Side chains at the interface of a minibinder and a DUF222 protein

The target is a DUF222 domain-containing protein from Pseudonocardiaceae: MEVTESELARVPAGNVRGLRAEFGTIWAAAELRMATAAANGLTDWYSGGVVATCRWLADAAVTDQTGRRRLPRSPATGQVVRAYEELIEAEYLAAENLHLARPDLIEHRPGWCEGVRATLRWAWRCNGPAPYAEPHAASSLPGQ

The starting binder has 88 residues: GDEEIIKEGKAVMAVINKEIDKLDDLYLALDKLYQAINKAANKGPTEEKQDALNELISAGFKAESAIMFLEKQYSKIKKAVKEAEARL

Modelled complex:
């Protein structure tokens, strides 16, 4: 999926609490990482979790390889419901416990739960680094 | 030969499309049941209701994984058919 300025402008304002441009940057990076892994016959489940969350927050449908139009699903509980404030908070809480509630997801989708959590912490609660963000202050001895 | 690859490949693609449609219907049915149980939990959550919701979440992820697998197979078969068509 291509994340365009037009696509980004359609993201519901109440669904992302940080800067819209920064959300678009992370979403586009996750889409590219997921597509690159797939092209190499691999699955990047972390980026898959980021993509699933971004698409749901953005209310972004995609066309799959069979030509089907796919509405986004909520990333932790799989609901086919458009994201809104109370539901995003409920999904955030579900995602925080997903690794405990669903150890089968840890086994079969390694990194998925982490990607979902990182995205919701960052884009919704504003209480964590963006997905793919490099370590910051603790390792910032910039005399290099 | 290539004519058999095209014929049988297209037949398998049609079967895959039907199976994906059935899995989509199953996923939507699971989602409706989830919503109904979640709404009923307004009478006070019980461990049994939460266990049922967790099982529905798990079933939904498994249906999604099956759809994703079938989409991959569809794409591979479509490529083989296109290559066989190009050789005729």
């Amino acid at each position: 999926m291509e994340v365009t300025e037009s696509e980004l402008a359609r993201v519901p304002a109440g669904n992302v609490r940080g800067l819209r441009a920064e959300f678009g940057t992370i979403w586009a990076a996750a889409e590219l990482r997921m597509a690159t892994a797939a092209a190499n016959g691999l699955t990047d489940w972390y980026s898959g979790g980021v993509v699933a969350t971004c698409r749901w927050l953005a209310d972004a449908a995609v066309t799959d390889q069979t030509g089907r139009r796919r509405l986004p699903r909520s990333p932790a509980t799989g609901q086919v419901v458009r994201a809104y404030e109370e539901l995003i908070e409920a999904e955030y809480l579900a995602a925080e416990n997903l690794h405990l509630a669903r150890p089968d997801l840890i086994e079969h989708r390694p990194g998925w739960c982490e990607g979902v959590r990182a995205t919701l912490r960052w884009a919704w609660r504003c209480n964590g680094p963006a997905p793919y963000a490099e370590p910051h202050a603790a390792s910032s001895l910039p005399g290099q | 030969g290539d004519e058999e690859i095209i014929k049988e490949g297209k037949a398998v693609m049609a079967v895959i499309n039907k199976e994906i449609d059935k899995l989509d219907d199953l996923y939507l049915a699971l989602d409706k049941l989830y919503q109904a149980i979640n709404k009923a939990a307004n009478k006070g959550p019980t461990e049994e209701k939460q266990d049922a919701l967790n099982e529905l979440i798990s079933a939904g992820f498994k249906a999604e994984s099956a759809i994703m697998f079938l989409e991959k197979q569809y794409s591979k078969i479509k490529k083989a058919v296109k290559e066989a068509e190009a050789r005729l």

The site is rich in arginine. Binder helix 1 meets target strand residues R68 and R70 and the loop from R73 to V80. Binder helix 2 runs from target R102, L105 and R109 across to target D64, Q65 and T66. All structures and outcomes here are computed, with no experiment behind them. Each step edits the reference, meaning the best design so far, and is compared with it.

Step 1. With E to D at position 71, is the binder predicted to hold the target more tightly?

Result: No, about as tightly. The shorter acid trades a salt bridge with target R70 for hydrogen bonds to the backbone of target Q65 and T66, perhaps an even exchange. The reference stays.

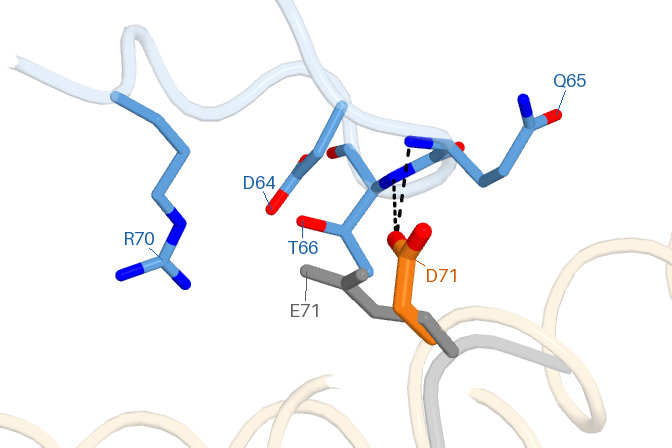
E to D at position 71, old side chain gray and new orange, with target D64, Q65, T66 and R70 in blue. These views use one predicted model apiece and draw its polar contacts as dashes; the text goes by what most predictions agree on, which may be fewer bonds.

Step 2. Do Q to K at position 35 and E to A at position 64 improve the fit?

Result: No, predicted binding worsens sharply. In the reference, binder Q35 hydrogen-bonds to target Q79, and binder E64 pairs with target R73 and R109. The variant cannot be placed reliably, so blaming the lost charge is only an inference.

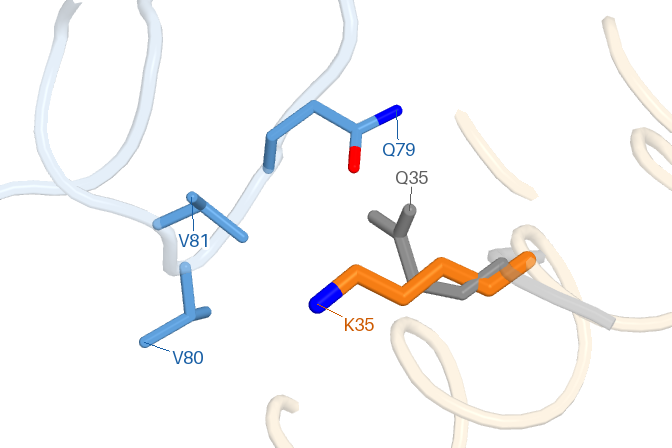
Q to K at position 35, with target Q79, V80 and V81.

Step 3. Is a variant with F to M at position 61 and E to Q at position 71 predicted to bind more strongly?

Result: No, it appears far weaker. The edits remove a ring lying against target A76, L105, R109 and W112, and the charge paired with target R70. Either could matter, and no trustworthy complex emerges.

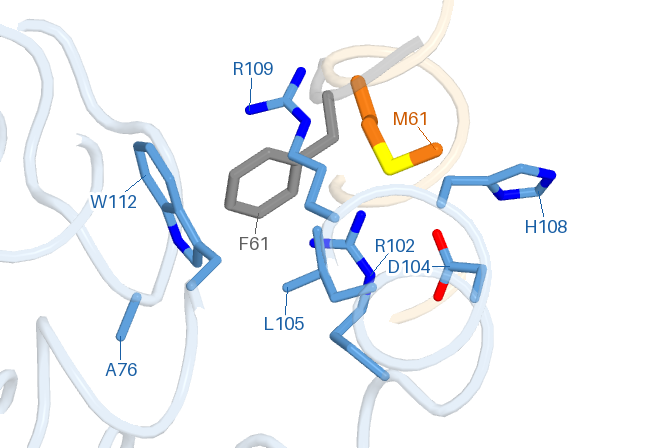
F to M at position 61, with target A76, L105, R109 and W112.

Step 4. What is the likely effect of D to E at position 21 with E to D at position 64?

Result: Likely a large loss in binding. The original acids pair with target R68 and with target R73 and R109, respectively. Both charges survive, suggesting that reach matters, though the new arrangement is uncertain.

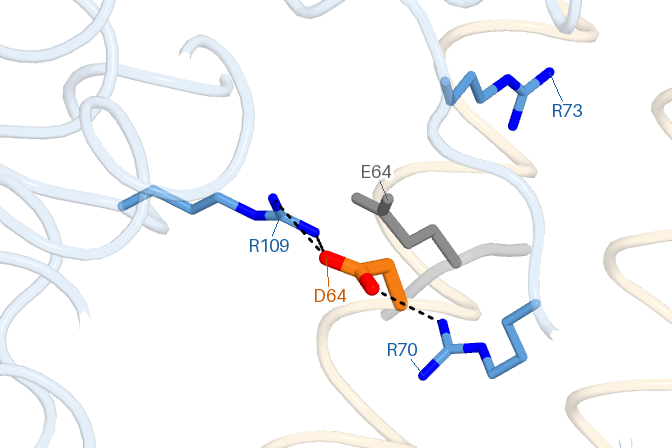
E to D at position 64, with target R70, R73 and R109.

Step 5. True or false: N to H at position 17 with D to T at position 21 strengthens binding.

Result: False; predicted binding gets much weaker. Both original residues hold target R68, one by hydrogen bonds and the other by a salt bridge. Disturbing that grip may be why the variant finds no clear seat.

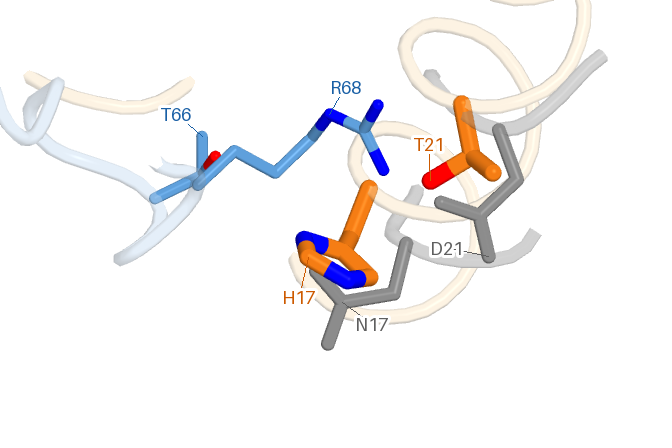
N to H at position 17 and D to T at position 21, with target T66 and R68.

Step 6. Does S to G at position 75 give tighter binding than the reference?

Result: Yes, it is predicted to be tighter, and the edit is kept. The serine's hydrogen bond to target Q65 goes, but binder Y74 now rests against that glutamine. Removing the side chain may make room for this packing.

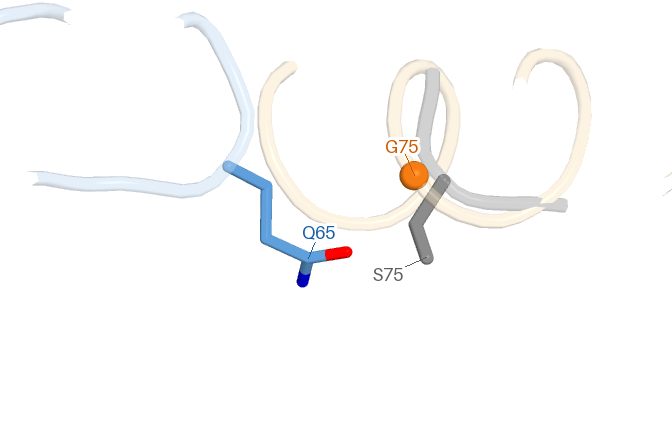
S to G at position 75, with target Q65.

Step 7. Do V to I at position 12 and E to D at position 71 improve complementarity?

Result: Yes, predicted binding improves, and both carry forward. Binder D71 repeats the exchange of step 1, and binder K78 gains a hydrogen bond to the backbone of target Q65. Position 12 has no lasting target contact before or after. Neither edit is tested alone on this reference, so the credit stays unassigned.

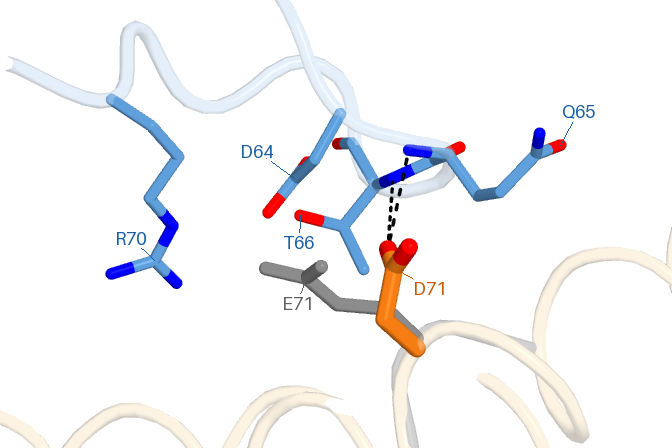
E to D at position 71, with target D64, Q65, T66 and R70.

Step 8. Is D to N at position 71 predicted to strengthen binding?

Result: No, it appears comparable, so binder D71 stays. The amide replaces an unfavorable like-charge approach to target D64 with a hydrogen bond, but loses the bond to the backbone of target T66. These effects may cancel.

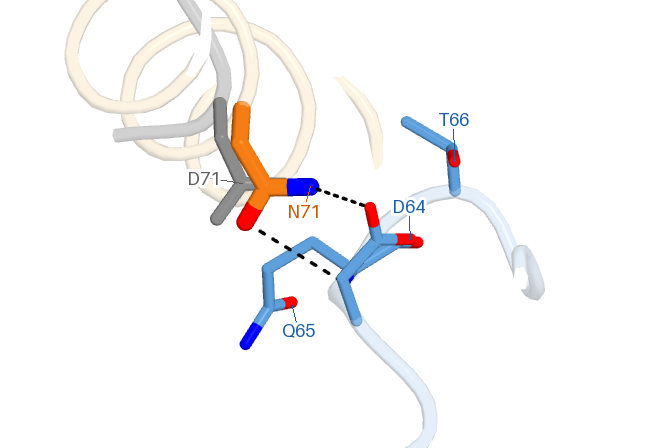
D to N at position 71, with target D64, Q65 and T66.

Step 9. What should we expect from K to M at position 78?

Result: Likely no real change, and the lysine stays. Methionine gives up the hydrogen bond to the backbone of target Q65, and binder M68 leaves target W45. The contacts do not explain why this is tolerated.

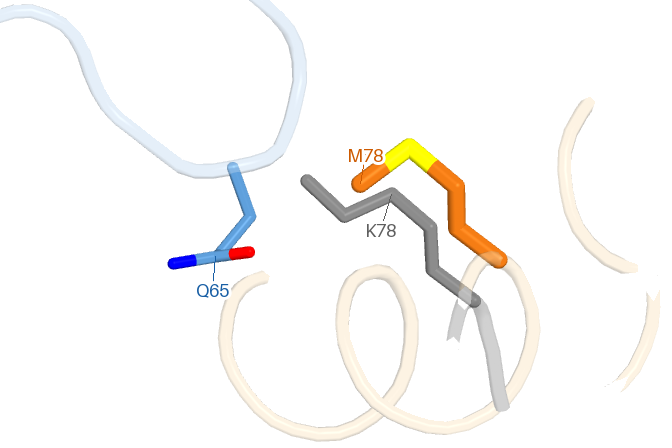
K to M at position 78, with target Q65.

Step 10. True or false: N to D at position 17 with G to M at position 60 strengthens binding.

Result: False; computed binding is essentially unchanged, and neither is kept. Binder D17 swaps a hydrogen bond for a salt bridge with target R68, and binder M60 reaches target G78, which glycine did not. Added contact need not pay.

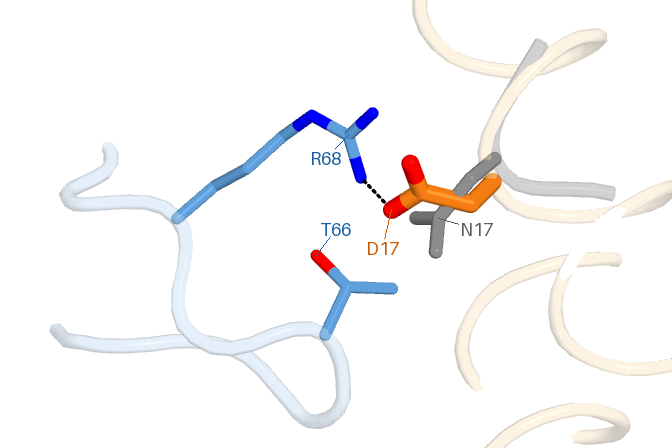
N to D at position 17, with target T66 and R68.

Step 11. Does the variant with G to K at position 60 bind more tightly?

Result: Yes, the prediction is tighter binding, making this the reference. Where glycine offered no steady contact, lysine lies along target G78 and hydrogen-bonds to the backbone of target T77 and G78. Its amine can donate to loop carbonyls, as methionine cannot, which plausibly explains the gain.

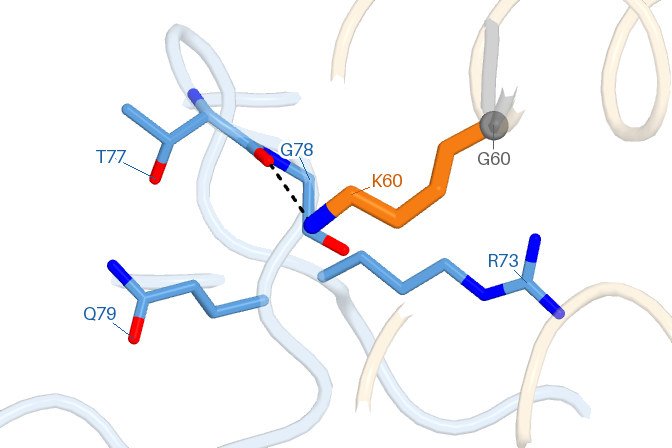
G to K at position 60, with target R73, T77, G78 and Q79.

Step 12. Do K to Q at position 60 and Y to Q at position 74 improve the interface?

Result: No, predicted binding worsens greatly, leaving no dependable placement. The binder surrenders both the lysine that reaches the target loop and the ring against target Q65 and T66. Their shares cannot be separated here.

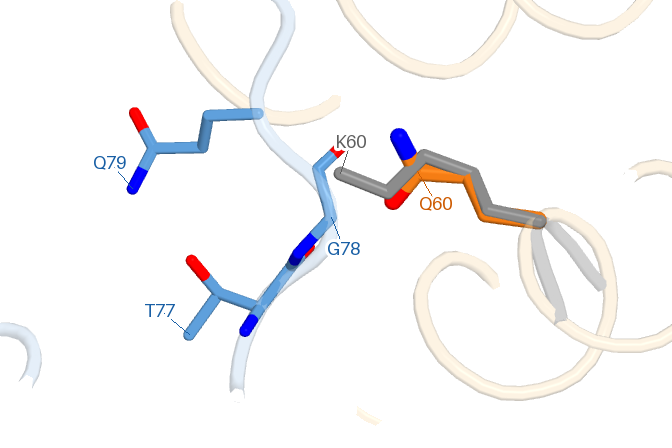
K to Q at position 60, overlaid on the reference pose, with target T77, G78 and Q79.

Step 13. Is a variant with F to H at position 61 and E to M at position 64 predicted to bind more strongly?

Result: No, it appears to bind far more weakly. In the reference, binder F61 nestles among target R102, L105 and R109, and binder E64 pairs with that last arginine. A more polar ring and an uncharged chain may suit this patch poorly, but their contacts are unresolved.

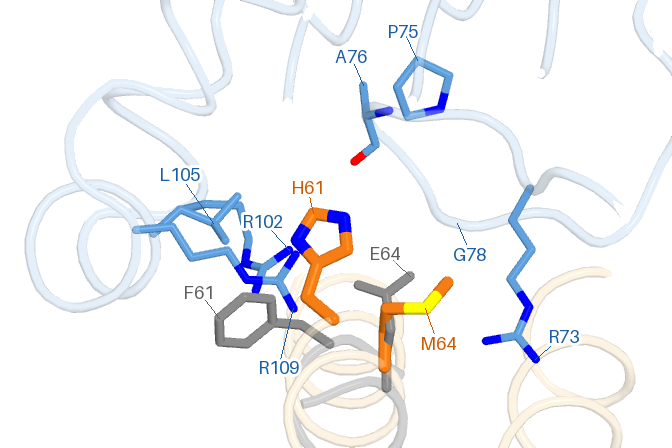
F to H at position 61 and E to M at position 64, overlaid on the reference pose, with target R73, R102, L105 and R109.

Step 14. What is the likely effect of Q to K at position 35 alone?

Result: Likely no real change, so the glutamine stays. Lysine exchanges contact with target Q79 for a hydrogen bond to the backbone of target V80. This tolerance points to losing binder E64 as the trouble in step 2, although the reference has since changed.

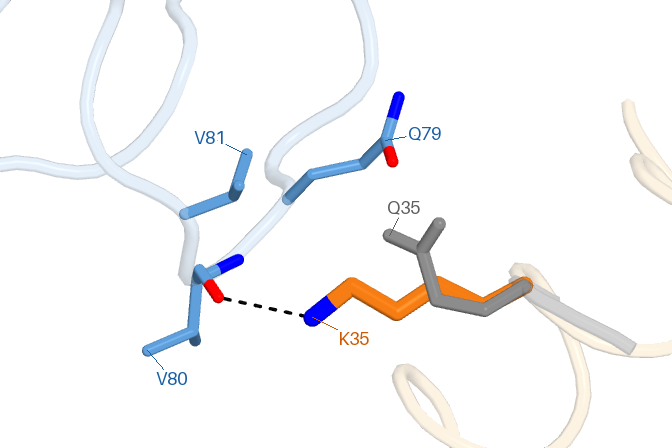
Q to K at position 35, with target Q79, V80 and V81.

Step 15. True or false: L to R at position 33 with I to W at position 57 strengthens binding.

Result: True, predicted binding improves, and both enter the reference. Tryptophan keeps isoleucine's contacts with target T77 and R102, adds target L105, and hydrogen-bonds to the backbone of target A76. A broad ring with an NH donor seems suited to this spot. Position 33 makes no steady target contact either way, but its contribution cannot be excluded.

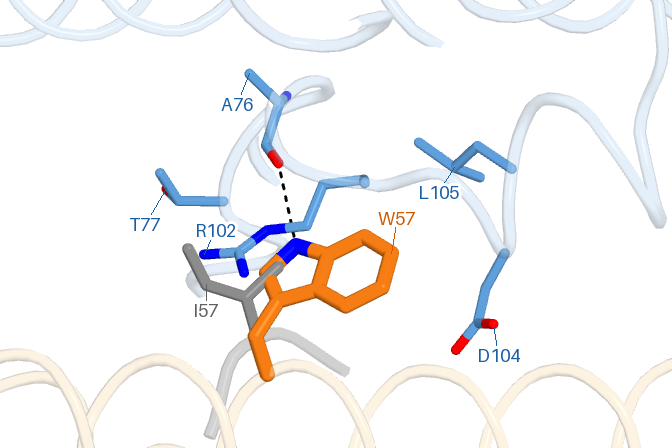
I to W at position 57, with target A76, T77, R102 and L105.

Step 16. Does Y to Q at position 74 alone make binding tighter?

Result: No, it is modelled as less tight. Glutamine only grazes target Q65 and T66, where the ring sat snugly. Binder N17 and I20 also lose target R68, and new contacts elsewhere apparently fail to compensate.

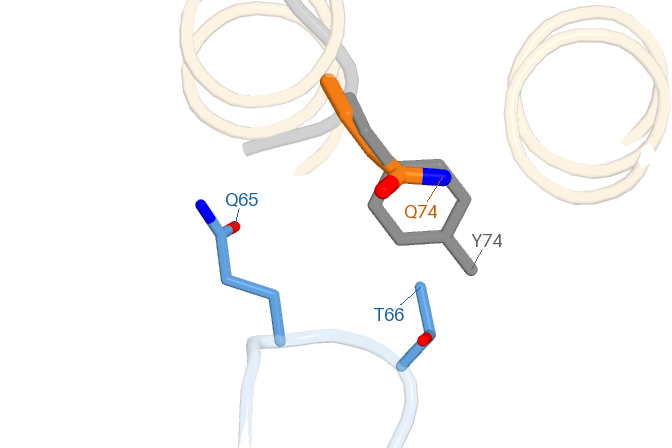
Y to Q at position 74, with target Q65 and T66.

Step 17. Does Y to N at position 74 improve complementarity?

Result: No, predicted binding worsens. Asparagine scarcely reaches target Q65, and the same contacts with target R68 disappear. Both amides suggest that tyrosine's bulk steadies this end of the interface.

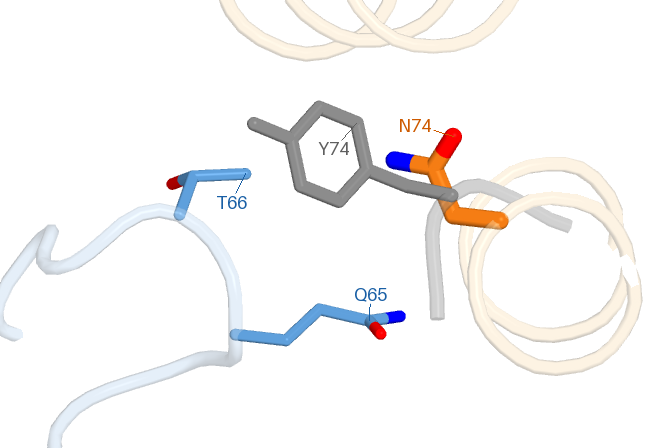
Y to N at position 74, with target Q65 and T66.

Step 18. Is the variant with Y to V at position 34 predicted to bind more strongly?

Result: No, it appears weaker. Tyrosine lies against target T77 and Q79, which valine seems too short to reach. Binder L28 also loses target V80, and binder Q35 loses target Q79.

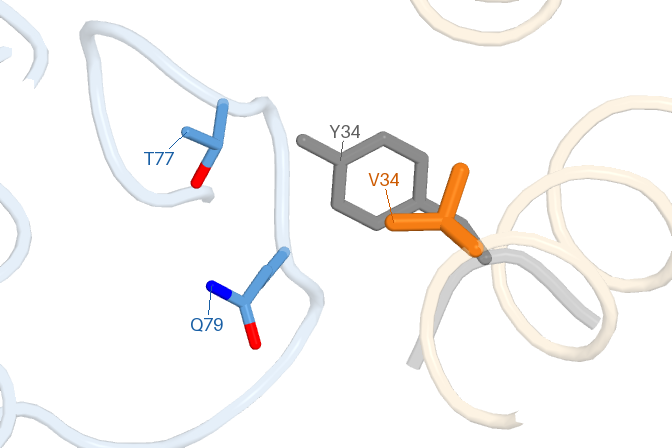
Y to V at position 34, with target T77 and Q79.

The best design is the reference from step 15, predicted with a confident interface to bind far better than the start: GDEEIIKEGKAIMAVINKEIDKLDDLYLALDKRYQAINKAANKGPTEEKQDALNELWSAKFKAESAIMFLDKQYGKIKKAVKEAEARL

It differs from the start by carrying I12, R33, W57, K60, D71 and G75.

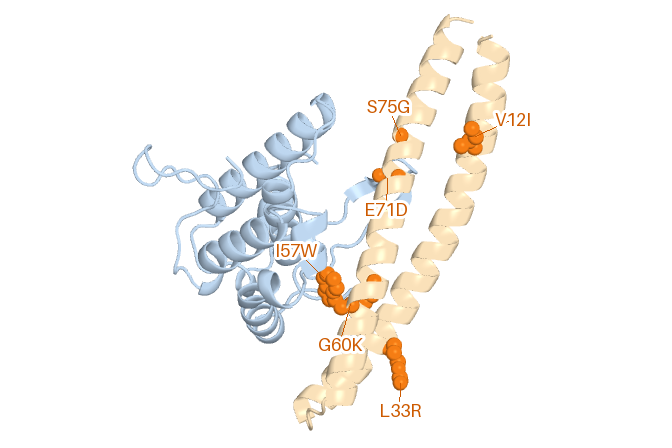
The final complex, target pale blue and binder pale orange, with side chains that differ from the start as orange spheres.

What, then, does this target want? The predictions favor acids facing its arginines: binder D21 and D24 at target R68, binder D24 also at target R70, and binder E64 at target R73 and R109. They favor aromatic bulk at binder positions 34 and 74 and, on the evidence of paired edits, at 57 and 61. They also favor donors that reach the target backbone from A76 to G78, as binder W57 and K60 do, and glycine over serine at binder position 75.

Binder positions 35, 71 and 78 tolerate the single substitutions tried. The predictions argue against shrinking binder Y34 or Y74, and for caution with binder D21, F61 and E64: every paired edit touching one of these three fares far worse, even when charge is preserved.